The target was a thioesterase domain-containing protein from Alphaproteobacteria.

Target sequence: MAFSSRYEITVEWGDCDPAGIVYYPSYFRWCDQATYRLFLAAGLKRDDVSSGQWKEGTPLVRAECSFRRPSQHGEKLTIESQVARFGGSSFSISHIFRDAAGEVAAEGSETRIWARKDGDARSLKSVPIPDEVRRRLGG

Starting minibinder: MEKTIRLEIEYPDENTRLVSLYISADDDEKEYTFIAYKDGDSYKFESEDKEIGEISEEVVKAILKS

The predicted pose of the binder on its target:
Amino acid sequence: MAFSSRYEITVEWGDCDPAGIVYYPSYFRWCDQATYRLFLAAGLKRDDVSSGQWKEGTPLVRAECSFRRPSQHGEKLTIESQVARFGGSSFSISHIFRDAAGEVAAEGSETRIWARKDGDARSLKSVPIPDEVRRRLGG
Amino acid sequence: MEKTIRLEIEYPDENTRLVSLYISADDDEKEYTFIAYKDGDSYKFESEDKEIGEISEEVVKAILKS
Repeated sequence: MAFSSRYEITVEWGDCDPAGIVYYPSYFRWCDQATYRLFLAAGLKRDDVSSGQWKEGTPLVRAECSFRRPSQHGEKLTIESQVARFGGSSFSISHIFRDAAGEVAAEGSETRIWARKDGDARSLKSVPIPDEVRRRLGG
Repeated sequence: MEKTIRLEIEYPDENTRLVSLYISADDDEKEYTFIAYKDGDSYKFESEDKEIGEISEEVVKAILKS
């Protein structure tokens, strides 16, 4: 079953270049925020787990955004997000940005790995996505 | 006119990110590479191409803030 989440934003001046057009890095920031909200919607509260009990994260290894039309200060965008692909340790998240008319303004994707880090360890090691996490994200 | 920005990130160690940035517009694609080093709560960048330094820094900051 597909699992998805919805995240609404209103374009603020701080998201824009001097002409009031959304500055490209803003889309990547919104993708990261949308991923966080997708995880929350799935009941994944890793930020609430003490550092001693939860030693795994989801570092980003690839991010992409394609822009179909510019967005301006004051516009509302709705971001629809879901995991589009699961690997063993990796997963890809799709983000579709829609304007108020429902038209696609931009498309984002992120590829992340499920990875372990020890409290004092300096290395990052991919590990299989836990079955519970995979299930909660629609796998 | 469709435009695509893509980043790929490698993690050689705790403080270093190797970033490849690809910017595509129409049938043209440009590749830029740089290294981001942790510097407190931010990153210091080294790049061979100064023309994209600021926008690349802002994209990396948005992605690596965690």

Every structure and binding outcome here was computed rather than measured.

## Candidate 1: positions 11 and 54

The first candidate changed the binder's tyrosine 11 to lysine and glutamate 54 to asparagine. Tyr11, in a loop, rested on the target's Pro59 and Leu60 and hydrogen-bonded to Leu60's backbone; Glu54, in the helix, grazed target Tyr23.

Judged against the starting baseline, the swaps conferred greatly diminished predicted binding. Asn54 still grazed Tyr23, but Lys11 only brushed target Ser123 and Leu124, making the lost tyrosine contacts the likelier cause.

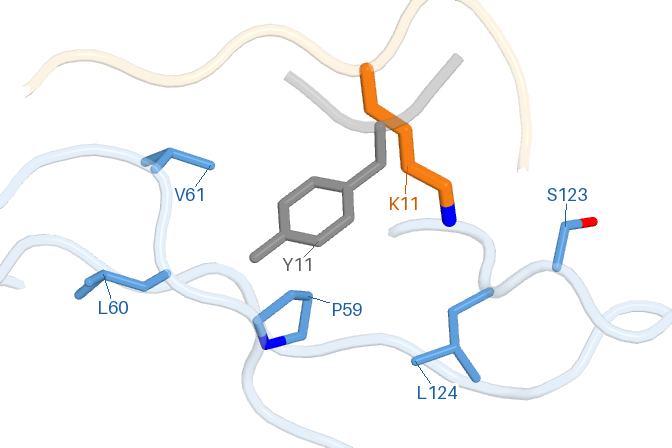
Tyrosine 11 (gray) to lysine (orange), with target residues including Pro59, Leu60 and Leu124 in blue. The close-ups each come from a single predicted structure, whose polar contacts are dashed; the text counts only contacts that most of the models share.

## Candidate 2: positions 11 and 59

Next came tyrosine 11 to tryptophan and, in the helix, valine 59 to tyrosine. Val59 lay against target Pro25 and Phe28.

The predicted affinity roughly equalled the baseline's. Trp11 kept the hydrogen bond and touched target Pro59 and Leu124, suggesting that another hydrogen-bonding ring could serve. Tyr59 kept valine's partners, although binder Ile55 lost its packing on target Tyr23, Tyr24 and Pro25.

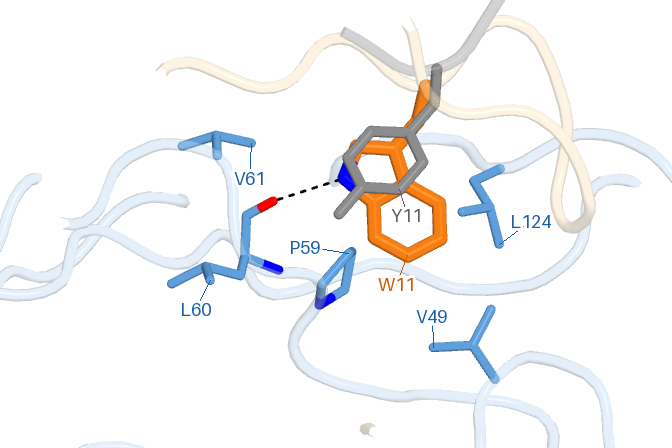
Tyrosine 11 to tryptophan, with target Pro59, Leu60 and Leu124.

## Candidate 3: positions 7 and 8

The binder's first strand took leucine 7 to glutamine and glutamate 8 to asparagine. Leu7 touched target Phe28 and paired backbones with Ala63, while Glu8 leaned on target Arg62.

These swaps strongly disfavored modelled binding, leaving no reliable pose. A polar amide beside Phe28 may have been costly, though the two effects could not be separated.

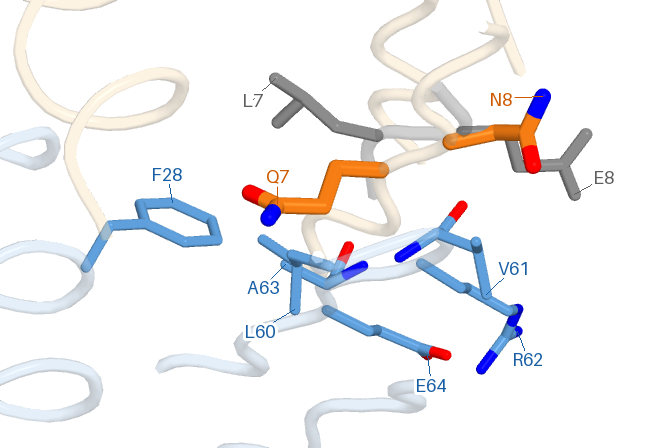
Leucine 7 to glutamine and glutamate 8 to asparagine, overlaid on the baseline pose with target Phe28, Arg62 and Ala63.

## Candidate 4: positions 7 and 14

Leucine 7 to isoleucine accompanied glutamate 14 to aspartate. The binder's Glu14, in a loop, formed a salt bridge with target Arg122.

With these swaps, the predicted complex stayed about as strong as before. Ile7 kept its backbone bond but leaned on target Ala63 instead of Phe28. Asp14 bridged to target Lys117 and bonded to Arg122's backbone, so either acid seemed to suit this basic patch.

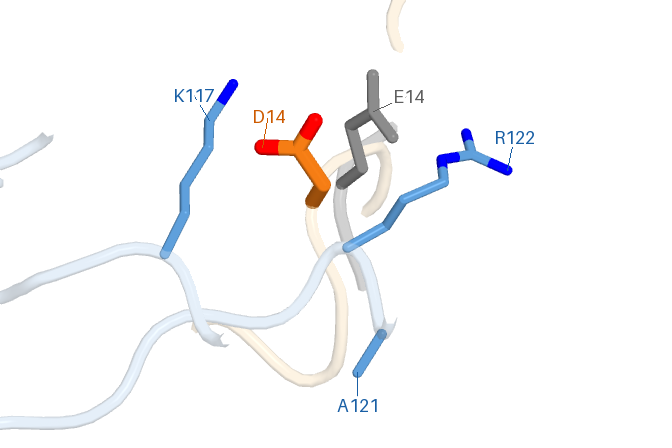
Glutamate 14 to aspartate, with target Lys117 and Arg122.

## Candidate 5: positions 5 and 8

This candidate changed isoleucine 5 to histidine and glutamate 8 to tyrosine. Ile5, on the first strand, nestled among target Tyr24, Phe28 and Phe67 and paired backbones with Cys65.

Had the binder taken these on, the expected result would have been a loss of binding. Both positions kept their partners, but binder Lys3 stopped packing on target Tyr24 and Phe67. Polar histidine plausibly suited that aromatic cluster less well.

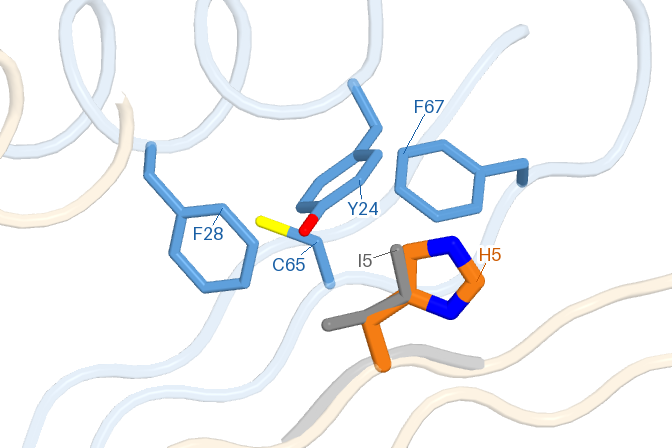
Isoleucine 5 to histidine, with target Tyr24, Phe28, Cys65 and Phe67.

## Candidate 6: positions 58 and 63

The helix received glutamate 58 to aspartate and isoleucine 63 to valine. Glu58 touched target Tyr23 and Pro25; Ile63 touched target Phe28 and Leu60.

When evaluated, the pair helped predicted binding and entered the baseline. Asp58 kept its packing and added a hydrogen bond to Tyr23, while Val63 retained only Phe28. The shorter acid may have placed its carboxylate better, but neither swap was tested alone.

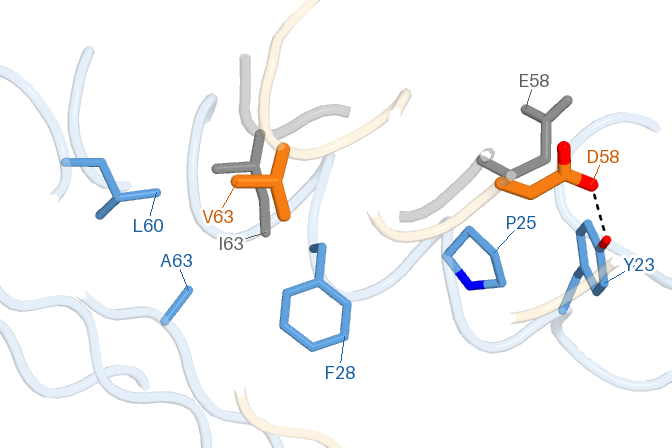
Glutamate 58 to aspartate and isoleucine 63 to valine, with target Tyr23, Pro25, Phe28 and Leu60.

## Candidate 7: positions 2 and 7

Glutamate 2 to valine was paired with leucine 7 to valine. Glu2, just before the strand, touched target Ser66 and sat near the similarly charged Glu107.

Against the baseline, the swaps conferred improved predicted binding and were carried forward. Val2 took over from binder Lys3 in covering target Tyr24 and Phe67. Val7 lost contact with target Phe28 but kept its backbone bond. Hydrophobic packing at position 2 and reduced repulsion could both have contributed.

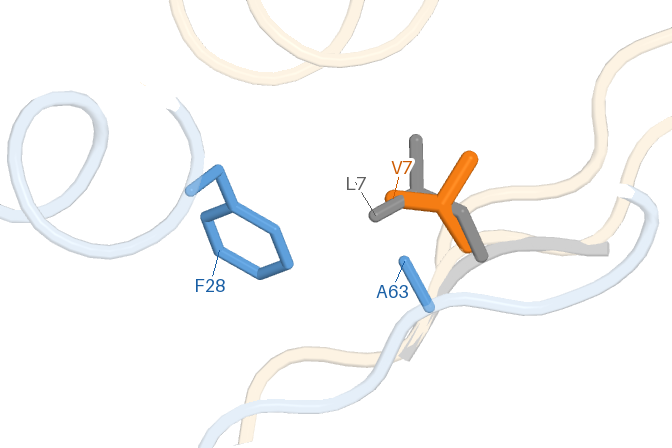
Leucine 7 to valine, with target Phe28 and Ala63.

## Candidate 8: positions 11 and 14

The loop took tyrosine 11 to histidine and glutamate 14 to asparagine. Here Tyr11 touched target Pro59, Leu60 and Leu124, while Glu14 bonded to target Lys117 and Arg122's backbone.

The computed affinity about matched the baseline's. His11 preserved the Leu60 hydrogen bond and Leu124 contact, whereas Asn14 merely skimmed the target. The salt bridge may have been dispensable, or offset by new packing from binder Ile9 and Val63.

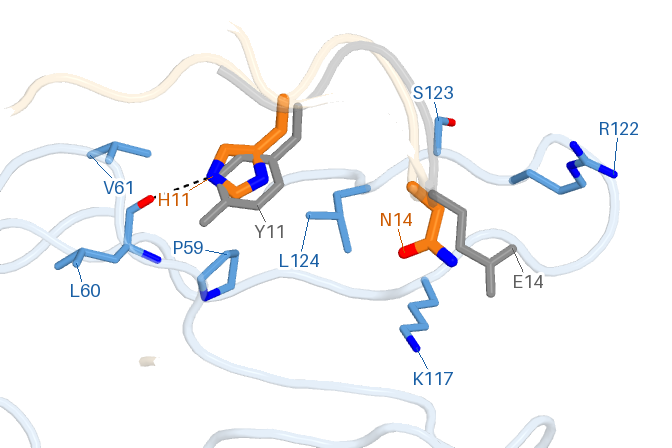
Tyrosine 11 to histidine and glutamate 14 to asparagine, with target Leu60, Lys117, Arg122 and Leu124.

## Candidate 9: positions 2 and 55

Valine 2 to glutamate came with isoleucine 55 to phenylalanine. Val2 covered target Tyr24 and Phe67; Ile55, in the helix, met target Tyr23 and Tyr24.

Together they had an essentially neutral influence on modelled binding. Glu2 hardly reached Phe67, but Phe55 added target Pro25 and binder Lys3 returned to Tyr24, so gains and losses may have cancelled.

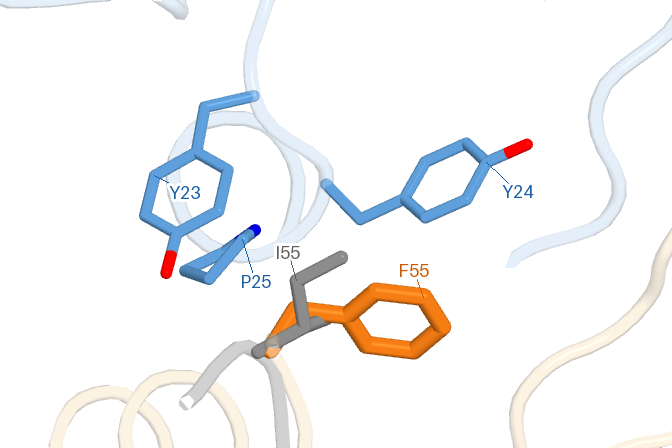
Isoleucine 55 to phenylalanine, with target Tyr23, Tyr24 and Pro25.

## Candidate 10: positions 2 and 13

This candidate changed valine 2 to aspartate and aspartate 13 to phenylalanine. Asp13, in the loop, lightly brushed target Arg122 and Ser123.

Owing to these swaps, the predicted complex weakened sharply. Asp2 left the aromatic pair for target Arg68, and Phe13 found no lasting partner. Lost hydrophobic packing may have mattered, but with glutamate tolerated in the previous candidate, the contacts did not fully explain the drop.

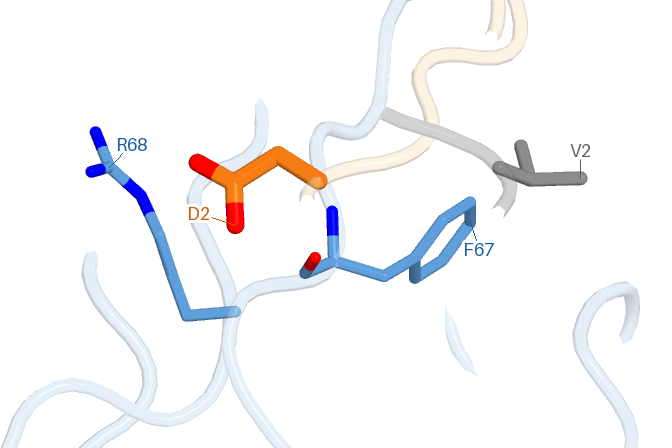
Valine 2 to aspartate, with target Phe67 and Arg68 and the old binder overlaid on the new pose.

## Candidate 11: positions 7 and 59

Valine 7 to tryptophan joined valine 59 to phenylalanine. Val7 paired backbones with target Ala63, and Val59 touched target Pro25 and Phe28.

Adopting both would have meant a loss of predicted binding. Both rings reached Phe28, but binder Ile55 lost its packing and Asp58 its hydrogen bond, although binder Ser56 gained one to target Tyr23. The combined bulk probably nudged the helix aside.

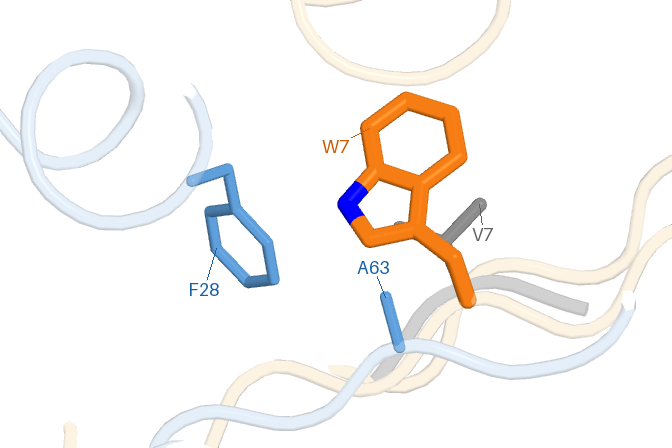
Valine 7 to tryptophan, with target Phe28 and Ala63.

## Candidate 12: positions 55 and 62

The helix took isoleucine 55 to methionine and alanine 62 to valine. Ile55 rested on target Tyr23 and Tyr24; Ala62 scarcely reached target Pro25 and Phe28.

On evaluation, the swaps helped computed binding and joined the baseline. Met55 kept the same partners, while Val62 settled against target Phe28 and Arg29, possibly filling space that alanine had left empty. Binder Val59 also gained target Tyr24, so either swap could have contributed.

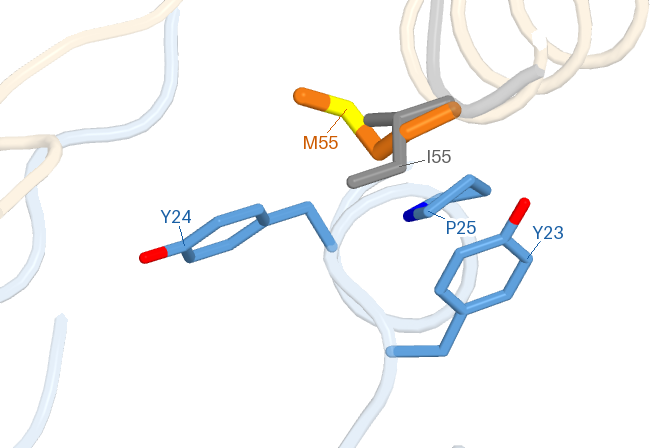
Isoleucine 55 to methionine, with target Tyr23, Tyr24 and Pro25.

## Candidate 13: positions 15 and 57

Next were asparagine 15 to aspartate, in the loop, and glutamate 57 to lysine, in the helix. Neither original residue consistently touched the target.

Relative to the baseline, the pair conferred much poorer predicted binding, and the binder could not be placed reliably. Direct contacts offered no explanation.

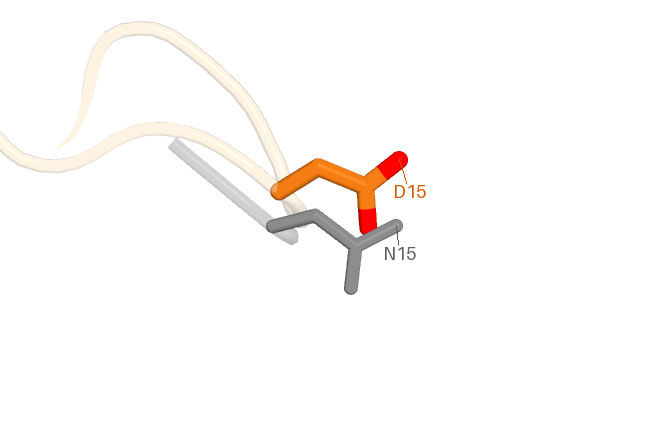
Asparagine 15 to aspartate, overlaid on the baseline pose with no target residue nearby.

## Candidate 14: positions 24 and 54

Serine 24 to leucine accompanied glutamate 54 to glutamine. The binder's Ser24, on its second strand, had no regular target partner; Glu54 grazed target Tyr23.

The predicted affinity was about level with the baseline's. Binder Arg6 gained a salt bridge to target Glu64, but both swapped positions stayed peripheral, which probably explained the tolerance.

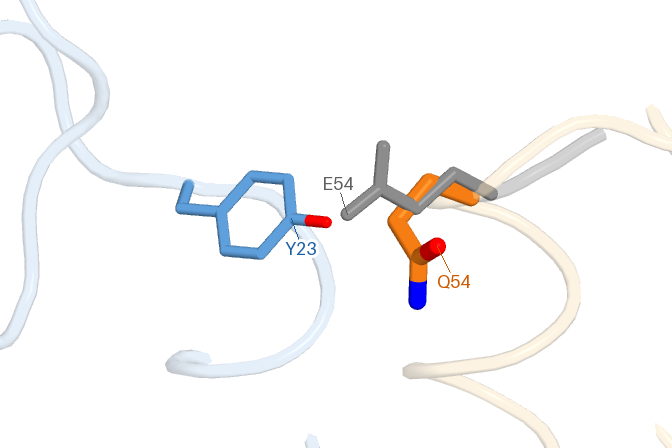
Glutamate 54 to glutamine, with target Tyr23.

## Candidate 15: positions 18 and 48

This candidate changed leucine 18 to asparagine, on the second strand, and glutamate 48 to lysine, in a loop. Both lay outside the interface.

Their influence on modelled binding was roughly neutral, presumably because the replacements did not engage the target either.

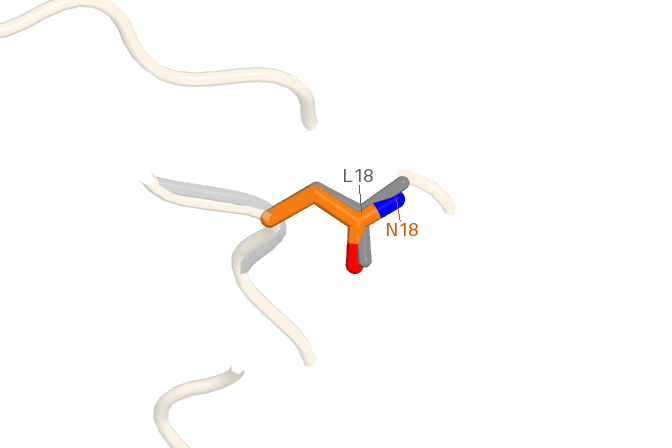
Leucine 18 to asparagine, with no target residue close enough to show.

## Candidate 16: positions 14 and 58

Glutamate 14 to tryptophan came with aspartate 58 to proline. Glu14 formed a salt bridge with target Arg122, while Asp58 hydrogen-bonded to target Tyr23 and touched Pro25.

With these swaps, the predicted complex weakened drastically, and no dependable pose emerged. Proline may have distorted the helix while removing a hydrogen-bond partner, and tryptophan may have crowded the loop.

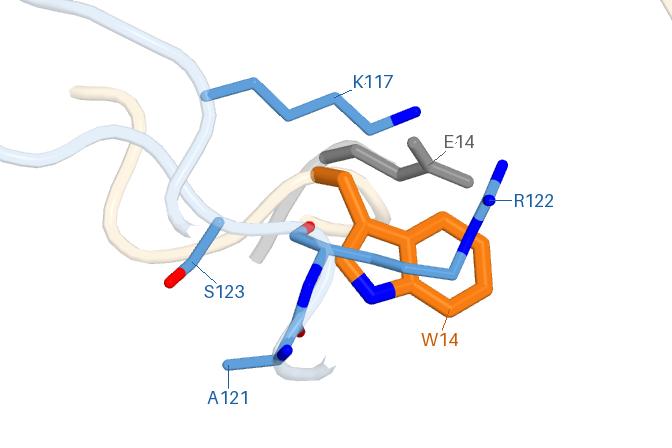
Glutamate 14 to tryptophan, overlaid on the baseline pose with target Lys117 and Arg122.

## What the predictions favored

Candidate 12 was the overall best, with a confidently modelled interface and far better predicted binding than the start. It carried Val2, Val7, Met55, Asp58, Val62 and Val63.

Final sequence: MVKTIRVEIEYPDENTRLVSLYISADDDEKEYTFIAYKDGDSYKFESEDKEIGEMSEDVVKVVLKS

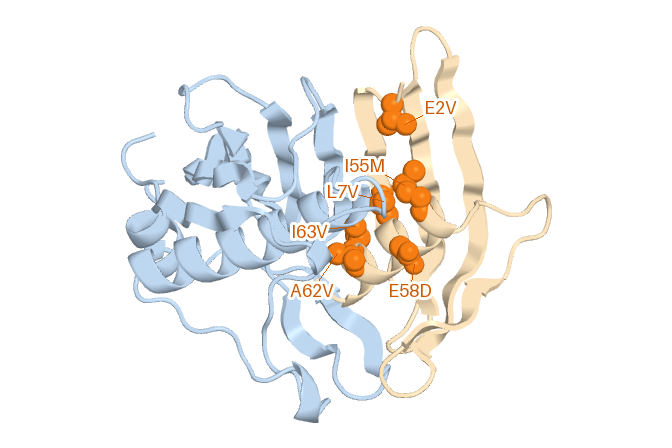
The final complex, with the target pale blue, the binder pale orange and changed side chains as orange spheres.

The predictions favored a binder strand paired edge to edge with the target's, with positions 3, 5, 7 and 9 bonding to the backbones of target Phe67, Cys65, Ala63 and Val61. They leaned toward hydrophobic side chains at binder positions 2 and 5, against the target's aromatic rings, and a modest aliphatic one at 7.

In the binder's helix, they favored hydrophobic residues at 55, 59, 62 and 63 to cover target Tyr23, Tyr24, Pro25 and Phe28, plus aspartate at 58 to bond with Tyr23. The loop was suited by a hydrogen-bonding ring at 11, while 14 accepted an acid or a small amide.

Because swaps came in pairs, individual blame remained uncertain. The predictions cautioned against polar residues at 5 or 7, lysine at 11, large rings at 7 and 59 together, and proline at 58 with tryptophan at 14. They also disfavored Asp2 with Phe13, and Asp15 with Lys57, a reminder that positions outside the interface were not always safe to change.